The target is an acylphosphatase from Chlamydiia.

Target sequence: MIGNKHPLIEFHIIVTGRVQGVFFRAKTKDHADNLKLKGYVRNLSNGSVEICVIGEEIDTLLDALKKELLPVQIDEMKVLKRPLTKTYDDFTIKY

Starting nanobody, numbered sequentially along the chain: QVQLQQSGGGLVQAGGSLRLSCAASGRFFSVLSLGWFRQAPGKEREFVGGIRGLTDRTTYADSVRGRFTISRDDAKATVYLQMNSLKPEDTAVYYCATDPRRSRPIRGPEDLIWGQGTQVTVSS

The two are predicted to dock like this:
């Protein structure tokens, strides 16, 4: 299957650490909105956070997240690449 | 705080192959961009190739394109430089390097954290 090379991929970033119940999703949305990124952020049942993101400034988002202050404490980020499955008009918090 | 531990160098005949390893300690390996550099005696340290952490996209200096391949193993927190079709002019100390504060591709030597270096010697 041949598709549009850009944007062809949505990135799923799994963030572990003390990242739930500490306003991390709200902070992530603020960064993503400032960077014009689309997608969502949500809590996962295992205590981690999933960030789904499409756009140009994803490296910049990662750099901003690495600088988050207590009580947020990020232990690890793991990037998964997936084919673009749907369009996103903005960046939202999923509950 | 990232530390880089290198291994895999040595002496090889021209036309041979070697694989260098760069094991990273610390947080965020899966999104770290990493570069390989080399320095021959009396010369400046030069970029060899790199891998972008976000995408796994690789880039190479013209002098090694088609002969060297960079890959990553997240489970071992290790980046590899596979060197094939080695030439005497590939003889150098090889360094891996990263910038843990910036996720963008590594292109030049400024403000990086360096591995200890690994000697590669290619005999004719």

All structures and effects described here are computed, so each outcome reflects a predicted interface and not a laboratory measurement.

Trial 1 makes T55S in the nanobody's CDR2, where Thr55 rests against the target's Phe11 and hydrogen bonds through its backbone to the target's Lys81. The predicted effect is negative, and the starting design stays. The variant has no reliable pose to inspect. Serine keeps the hydroxyl but lacks threonine's methyl group, so lost packing against Phe11 may matter in this setting.

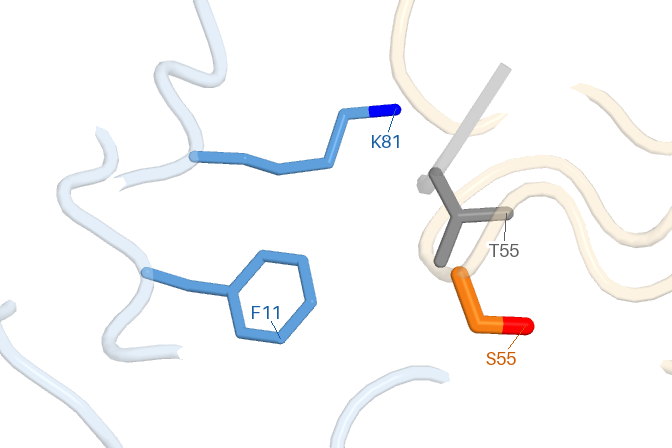
T55S near the target's Phe11 and Lys81, with the old side chain in gray, the new one in orange and target residues in blue. Here and below, any dashes link polar atoms that lie close in one sampled model; the text follows the consensus of the predictions, so the two can differ.

Trial 2 tests S103D in CDR3. Ser103 lies against a target helix, touching Asp59 and hydrogen bonding to Asp63 and Lys66, with its backbone also bonding to Asp63. Here the predicted effect is strongly negative, and the complex cannot be placed with confidence. Aspartate could in principle pair with Lys66, but it probably suffers more from sitting beside two target carboxylates and from losing serine's ability to donate a hydrogen bond.

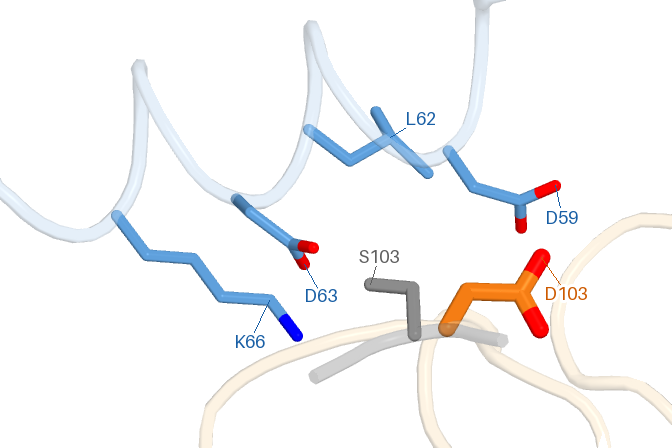
S103D laid onto the earlier design's pose, with the target's Asp59, Leu62, Asp63 and Lys66.

Trial 3 changes the neighboring CDR3 residue with R102K. Arg102 only grazes the target's Asp63. The predicted effect is neutral, so the starting design is retained. Lys102 makes the same marginal contact and carries the same charge, which suggests that arginine's guanidinium group does nothing special here.

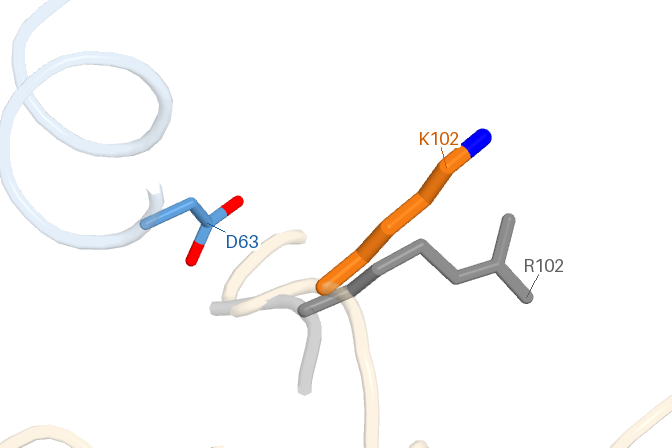
R102K beside the target's Asp63.

Trial 4 combines F28S+S30I in CDR1. Phe28 nestles among the target's Lys66, Ile74, Glu76 and Met77, while Ser30 hydrogen bonds to the backbone of that methionine. The pair has a strongly negative predicted effect and yields no dependable pose. One change removes a broad aromatic surface and the other replaces a hydroxyl with a bulkier, branched group. Either could be harmful, and this trial cannot separate them.

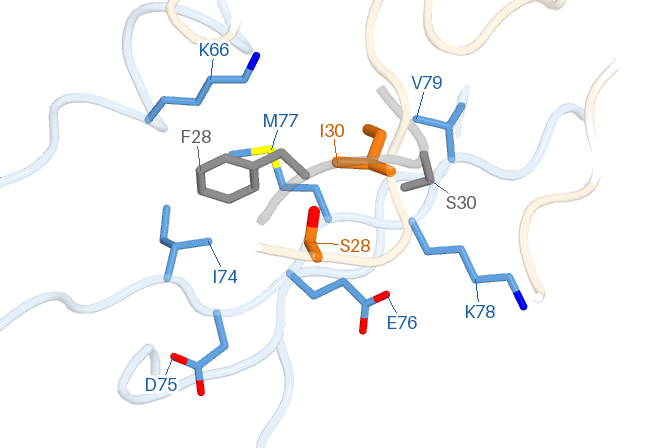
F28S+S30I laid onto the earlier design's pose, with the target's Lys66 and the stretch from Ile74 to Val79.

Trial 5 makes T55E, again replacing the threonine that contacts the target's Phe11 and Lys81. The predicted effect comes out negative, with the binding geometry left uncertain. Although a salt bridge to Lys81 looks plausible on paper, a long, charged side chain may fit poorly beside the Phe11 ring.

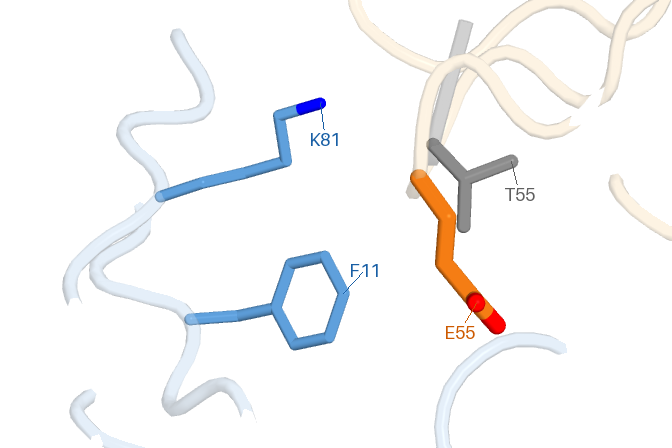
T55E with the target's Phe11 and Lys81.

Trial 6 pairs R52N in CDR2 with R104G in CDR3. Arg52 forms a salt bridge with the target's Asp59. Arg104 forms one with the target's Glu57, leans on Asp59 and hydrogen bonds to Thr60. Together the changes have a negative predicted effect, and no trustworthy pose emerges. Taking two positive charges away from an acidic patch is a likely cause, though the share of each change is unknown.

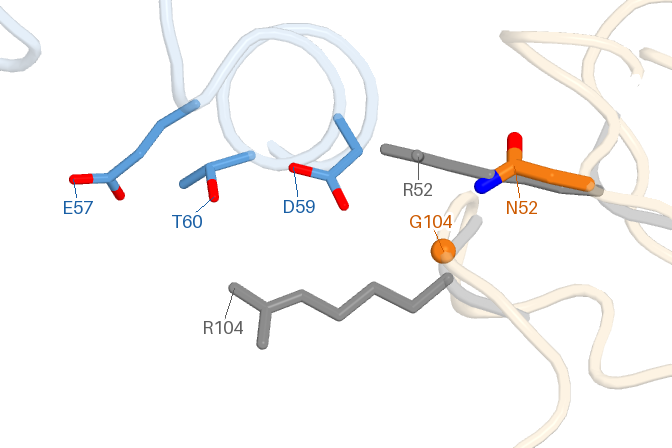
R52N+R104G with the target's Glu57, Asp59 and Thr60.

Trial 7 makes F28N alone, replacing the CDR1 ring that contacts the target's Lys66, Ile74, Glu76 and Met77. For this variant the predicted effect is strongly negative, and its placement is unresolved. A small polar amide probably cannot cover the nonpolar surface offered by the isoleucine, the methionine and the lysine's carbon chain. Losing Phe28 is thus enough to cause a large setback without any change at position 30.

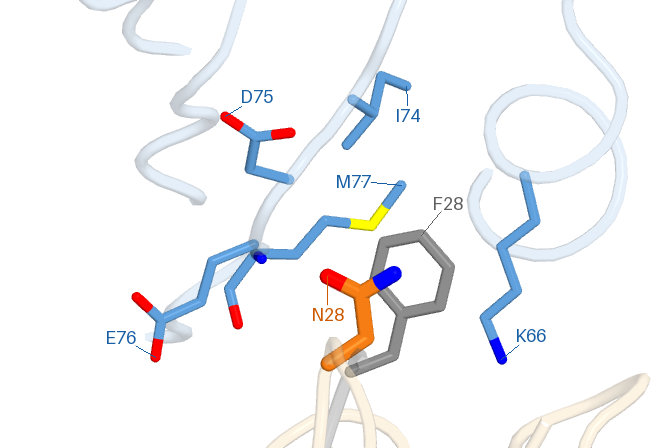
F28N laid onto the earlier design's pose, with the target's Lys66, Ile74, Asp75, Glu76 and Met77.

Trial 8 combines R52H+R101K. In CDR2, Arg52 is paired with the target's Asp59, and in CDR3, Arg101 just brushes the target's Asp63. The predicted effect is positive, making this the best design so far, and both changes are carried forward. His52 hydrogen bonds to Asp59 and packs against it, while Lys101 remains as peripheral as the arginine was. A compact ring may suit Asp59 better than a long, flexible side chain does, but the gain belongs to the pair.

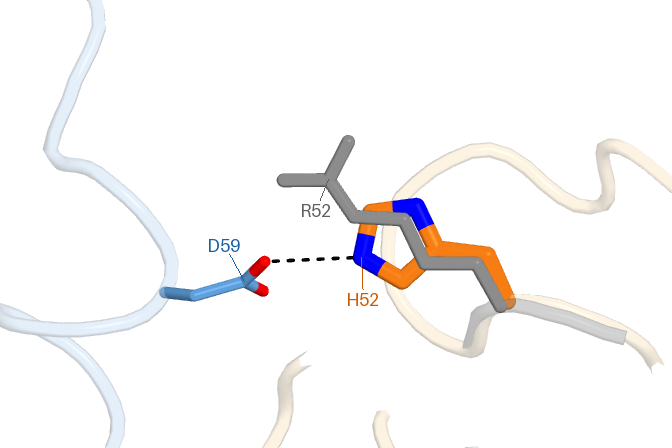
R52H beside the target's Asp59.

Trial 9 applies T55S to the design that now carries His52 and Lys101. Thr55 still touches the target's Phe11 and makes its backbone hydrogen bond to the target's Lys81. This time the predicted effect is positive, and Ser55 joins the best design so far. It keeps the backbone bond and gives up the Phe11 contact. The contacts do not explain the reversal from trial 1, although His52 may seat CDR2 slightly differently. A change rejected in one background can be worth repeating in another.

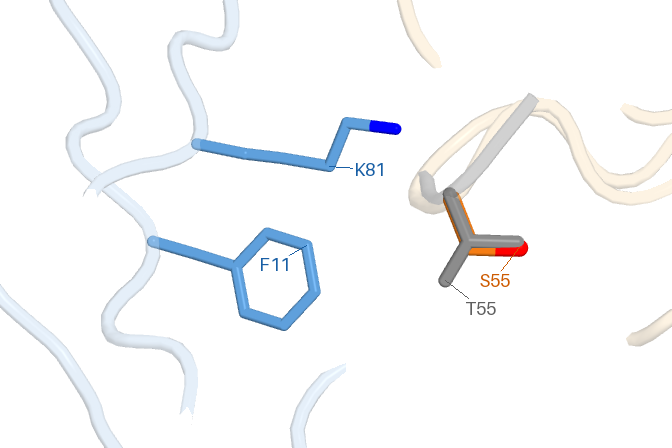
T55S with the target's Phe11 and Lys81.

Trial 10 makes S30G in CDR1, where Ser30 hydrogen bonds to the backbone of the target's Met77. Its predicted effect is positive, and Gly30 is kept in the best design so far. The glycine has only faint contact with the target's Met77 and Val79, so the contacts alone do not account for the gain. Having no side chain may let the loop settle more comfortably against the target strand.

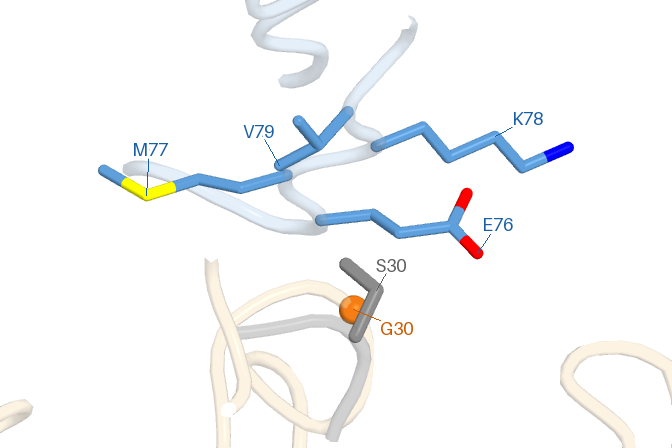
S30G with the target's Glu76, Met77, Lys78 and Val79.

Trial 11 tests P105H in CDR3. Pro105 makes only glancing contact with the target's Asp59. The change is dropped after a strongly negative predicted effect, with no convincing pose for the complex. So little direct contact hardly explains so large a loss. Proline restricts the backbone and may hold CDR3 in shape for the nearby Ser103, and the larger histidine could also crowd the site.

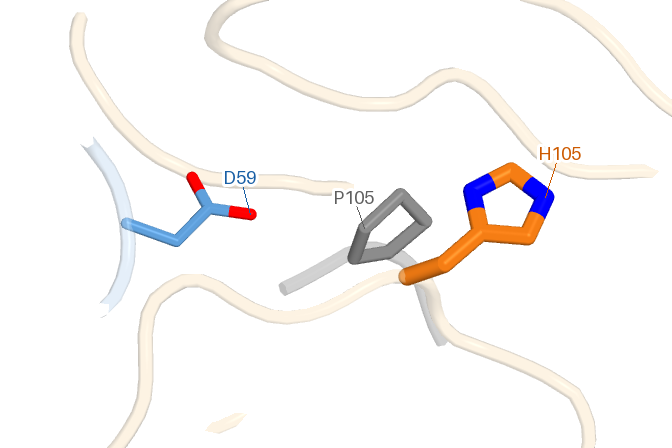
P105H beside the target's Asp59.

Trial 12 makes R27V in CDR1. Arg27 hydrogen bonds to the backbone of Ile74, in a target loop, and lies against the target's Asp75. The predicted effect is negative, so Arg27 stays. Val27 has no consistent contact with the target, and the nanobody's Phe28 gains contact with Asp75 while losing Met77. Valine has neither arginine's reach nor its side-chain donors, and losing that tether seems to shift the neighboring ring.

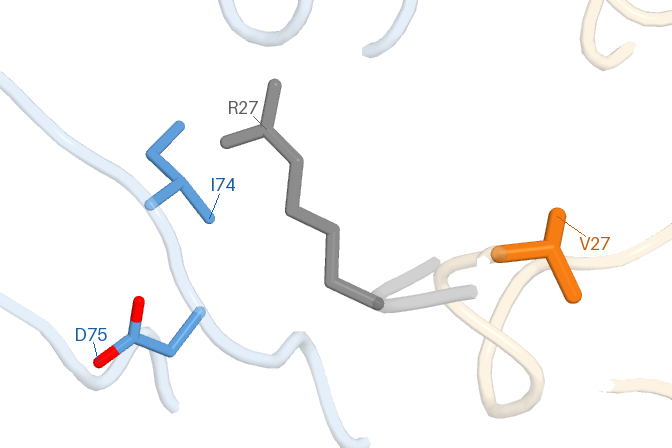
R27V with the target's Ile74 and Asp75.

Trial 13 joins F28L in CDR1 with S55M in CDR2. In the best design so far, Phe28 contacts the target's Lys66, Ile74 and Met77, and Ser55 makes the backbone hydrogen bond to the target's Lys81. Their combined predicted effect is strongly negative, and the pose becomes unreliable. Leucine is hydrophobic but lacks the broad, flat ring, while methionine may be too long for position 55. Neither change can be blamed alone.

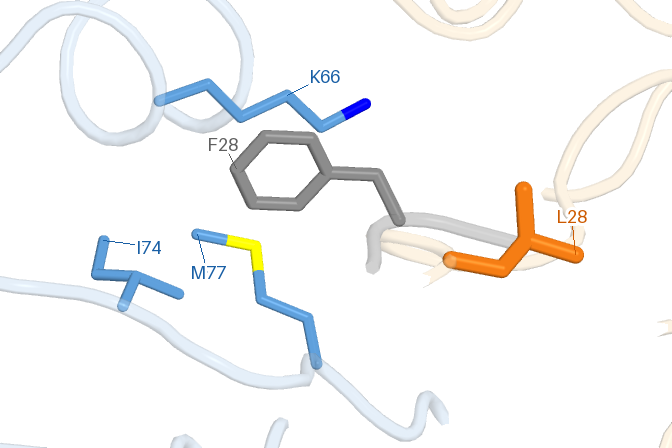
F28L with the target's Lys66, Ile74 and Met77.

Trial 14 makes L54R+S55G in CDR2. Leu54 sits in a hydrophobic patch formed by the target's Phe11, Ile58 and Val79, next to the bond between the Ser55 backbone and the target's Lys81. The predicted effect is strongly negative, without a credible pose. Arginine would bring a charge into a nonpolar site close to a lysine, and glycine could loosen the loop. Both may contribute.

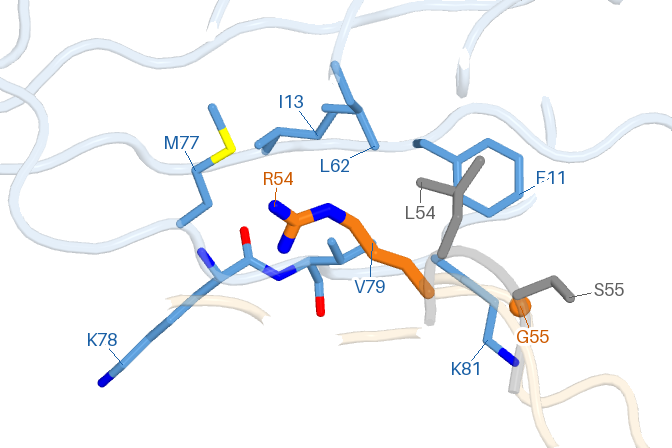
L54R+S55G laid onto the earlier design's pose, with target residues including Phe11, Ile13, Leu62, Val79 and Lys81.

Trial 15 tests H52N, replacing the CDR2 histidine that both hydrogen bonds to the target's Asp59 and packs against it. A strongly negative predicted effect follows, and the nanobody cannot be positioned reliably. Asparagine can donate a hydrogen bond, so that ability alone appears insufficient. Histidine and the original arginine both reach farther and can carry a positive charge, either of which may help them engage Asp59.

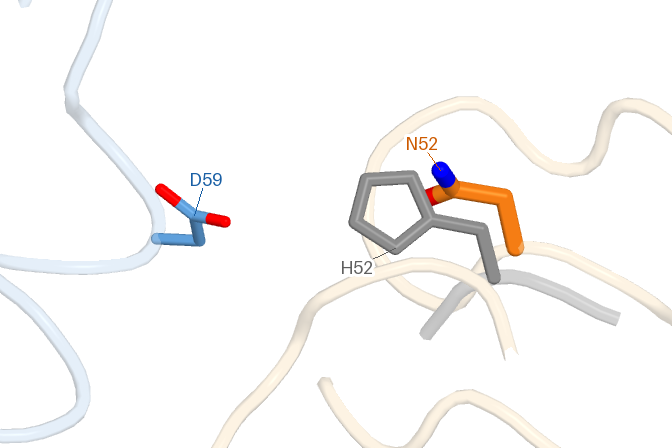
H52N beside the target's Asp59.

Trial 16 returns to CDR3 with P105V, replacing the proline that skims the target's Asp59. The predicted effect is negative, though milder than with histidine, and Pro105 is retained. Val105 makes no lasting contact with the target, and the nanobody's His52 stops packing against Asp59. Since a residue of similar size does not substitute, proline probably has a structural role that helps position other contacts.

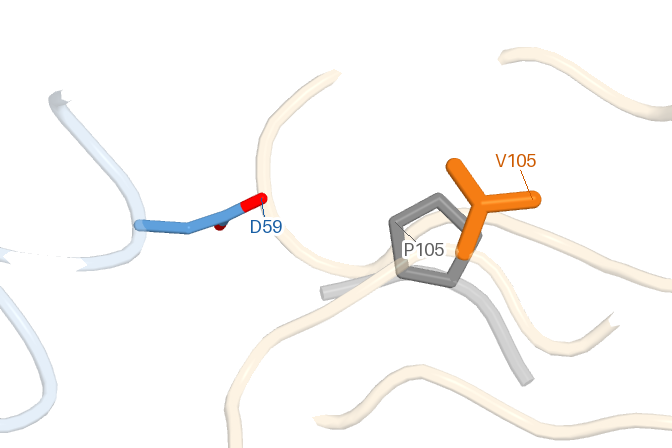
P105V beside the target's Asp59.

Trial 17 makes S55T, restoring the original residue where Ser55 bonds through its backbone to the target's Lys81. In this background the predicted effect is negative, and serine stays. Thr55 keeps the backbone bond and regains contact with the target's Phe11, yet the added contact brings no net benefit. This agrees with trial 9: serine is preferred once His52 and Lys101 are present, for reasons the contacts do not reveal.

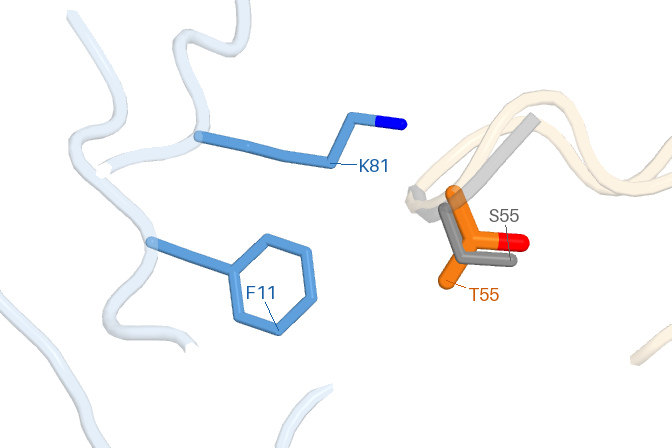
S55T with the target's Phe11 and Lys81.

Trial 18 combines L54V in CDR2 with R102S in CDR3. Leu54 contacts the target's Phe11, Ile58 and Val79, while Arg102 is at the fringe of the target's Asp63. The predicted effect is strongly negative, and neither change is kept. Val54 still meets Phe11 and Ile58 but no longer reaches Val79, and Ser102 lightly touches Asp63 and Lys66. The nanobody's Arg104 picks up contacts with the target's Asp59 and Thr60, which do not compensate. An underfilled hydrophobic patch is a plausible cause, but the lost charge at position 102 may also matter.

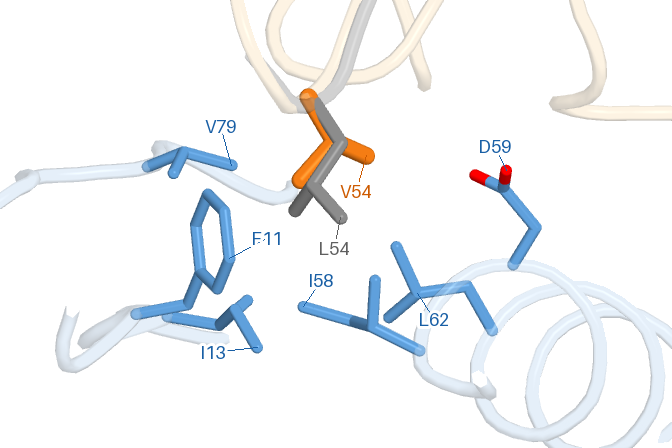
L54V with the target's Phe11, Ile13, Ile58, Asp59, Leu62 and Val79.

Trial 19 makes L54W, replacing the leucine that lies against the target's Phe11, Ile58 and Val79. Its predicted effect is strongly negative, so Leu54 remains. Trp54 keeps those contacts, extends to the target's Glu57, Leu62 and Lys81, and hydrogen bonds to Asp59. However, the nanobody's His52 no longer packs against Asp59, and Ser55 loses its backbone bond to Lys81. The large ring seems to win its own contacts by displacing the rest of CDR2.

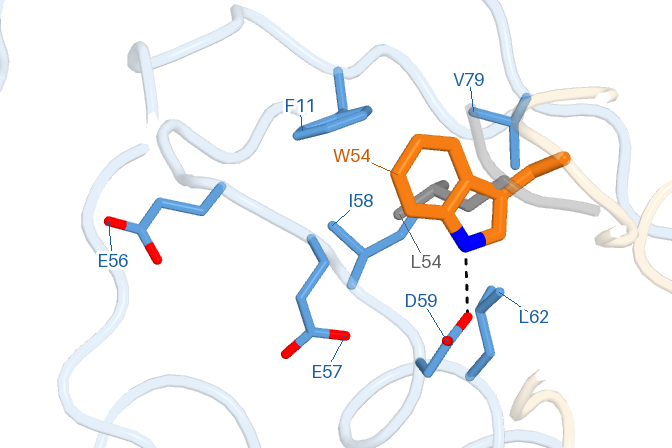
L54W with the target's Phe11, Glu56, Glu57, Ile58, Asp59, Leu62 and Val79.

The best design overall comes from trial 10 and carries S30G+R52H+T55S+R101K. Its predicted interface is far better than that of the starting nanobody, although the modelled complex is only moderately confident.

Final sequence: QVQLQQSGGGLVQAGGSLRLSCAASGRFFGVLSLGWFRQAPGKEREFVGGIHGLSDRTTYADSVRGRFTISRDDAKATVYLQMNSLKPEDTAVYYCATDPKRSRPIRGPEDLIWGQGTQVTVSS

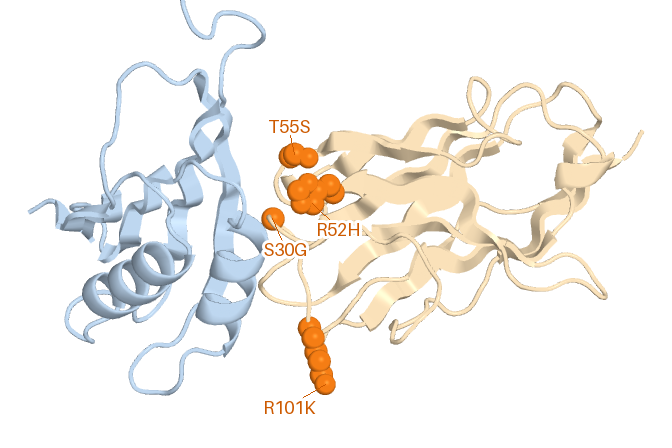
The whole final complex, with the target in pale blue, the nanobody in pale orange and the side chains that differ from the start as orange spheres.

Against this target, the predictions favor two well-fitted hydrophobic anchors. The nanobody's Phe28 covers the target's Lys66, Ile74 and Met77, and its Leu54 fills the patch formed by the target's Phe11, Ile58 and Val79. Every variant that replaces either anchor fares much worse, although only F28N and L54W test them in isolation. An aromatic ring at 28 and a medium-sized aliphatic side chain at 54 are the best-supported choices. The nanobody's Val31 adds packing against the target's Leu62 and Met77, but is never varied.

Around these anchors, the predictions favor specific polar contacts. On the target helix, Asp59 is best served by histidine at nanobody position 52, and Asp63 and Lys66 by the small hydroxyl side chain of Ser103. At the target's Ile74 and Asp75, the long, hydrogen-bonding Arg27 does better than valine. Position 55 should preserve its backbone bond to the target's Lys81, with serine preferred when His52 and Lys101 are present. Gly30 and Pro105 are favored despite little direct contact, probably for their influence on loop shape, while position 102 accepts either arginine or lysine.

The predictions argue against an acidic residue at nanobody position 103, glutamate at 55 in the starting background, asparagine at 28 or 52, tryptophan at 54 and replacing Pro105. They also give no reason to pursue extra contacts for their own sake: the favored Ser55 and Gly30 each give up an interaction, whereas the tryptophan that touches more of the target disrupts its neighbors.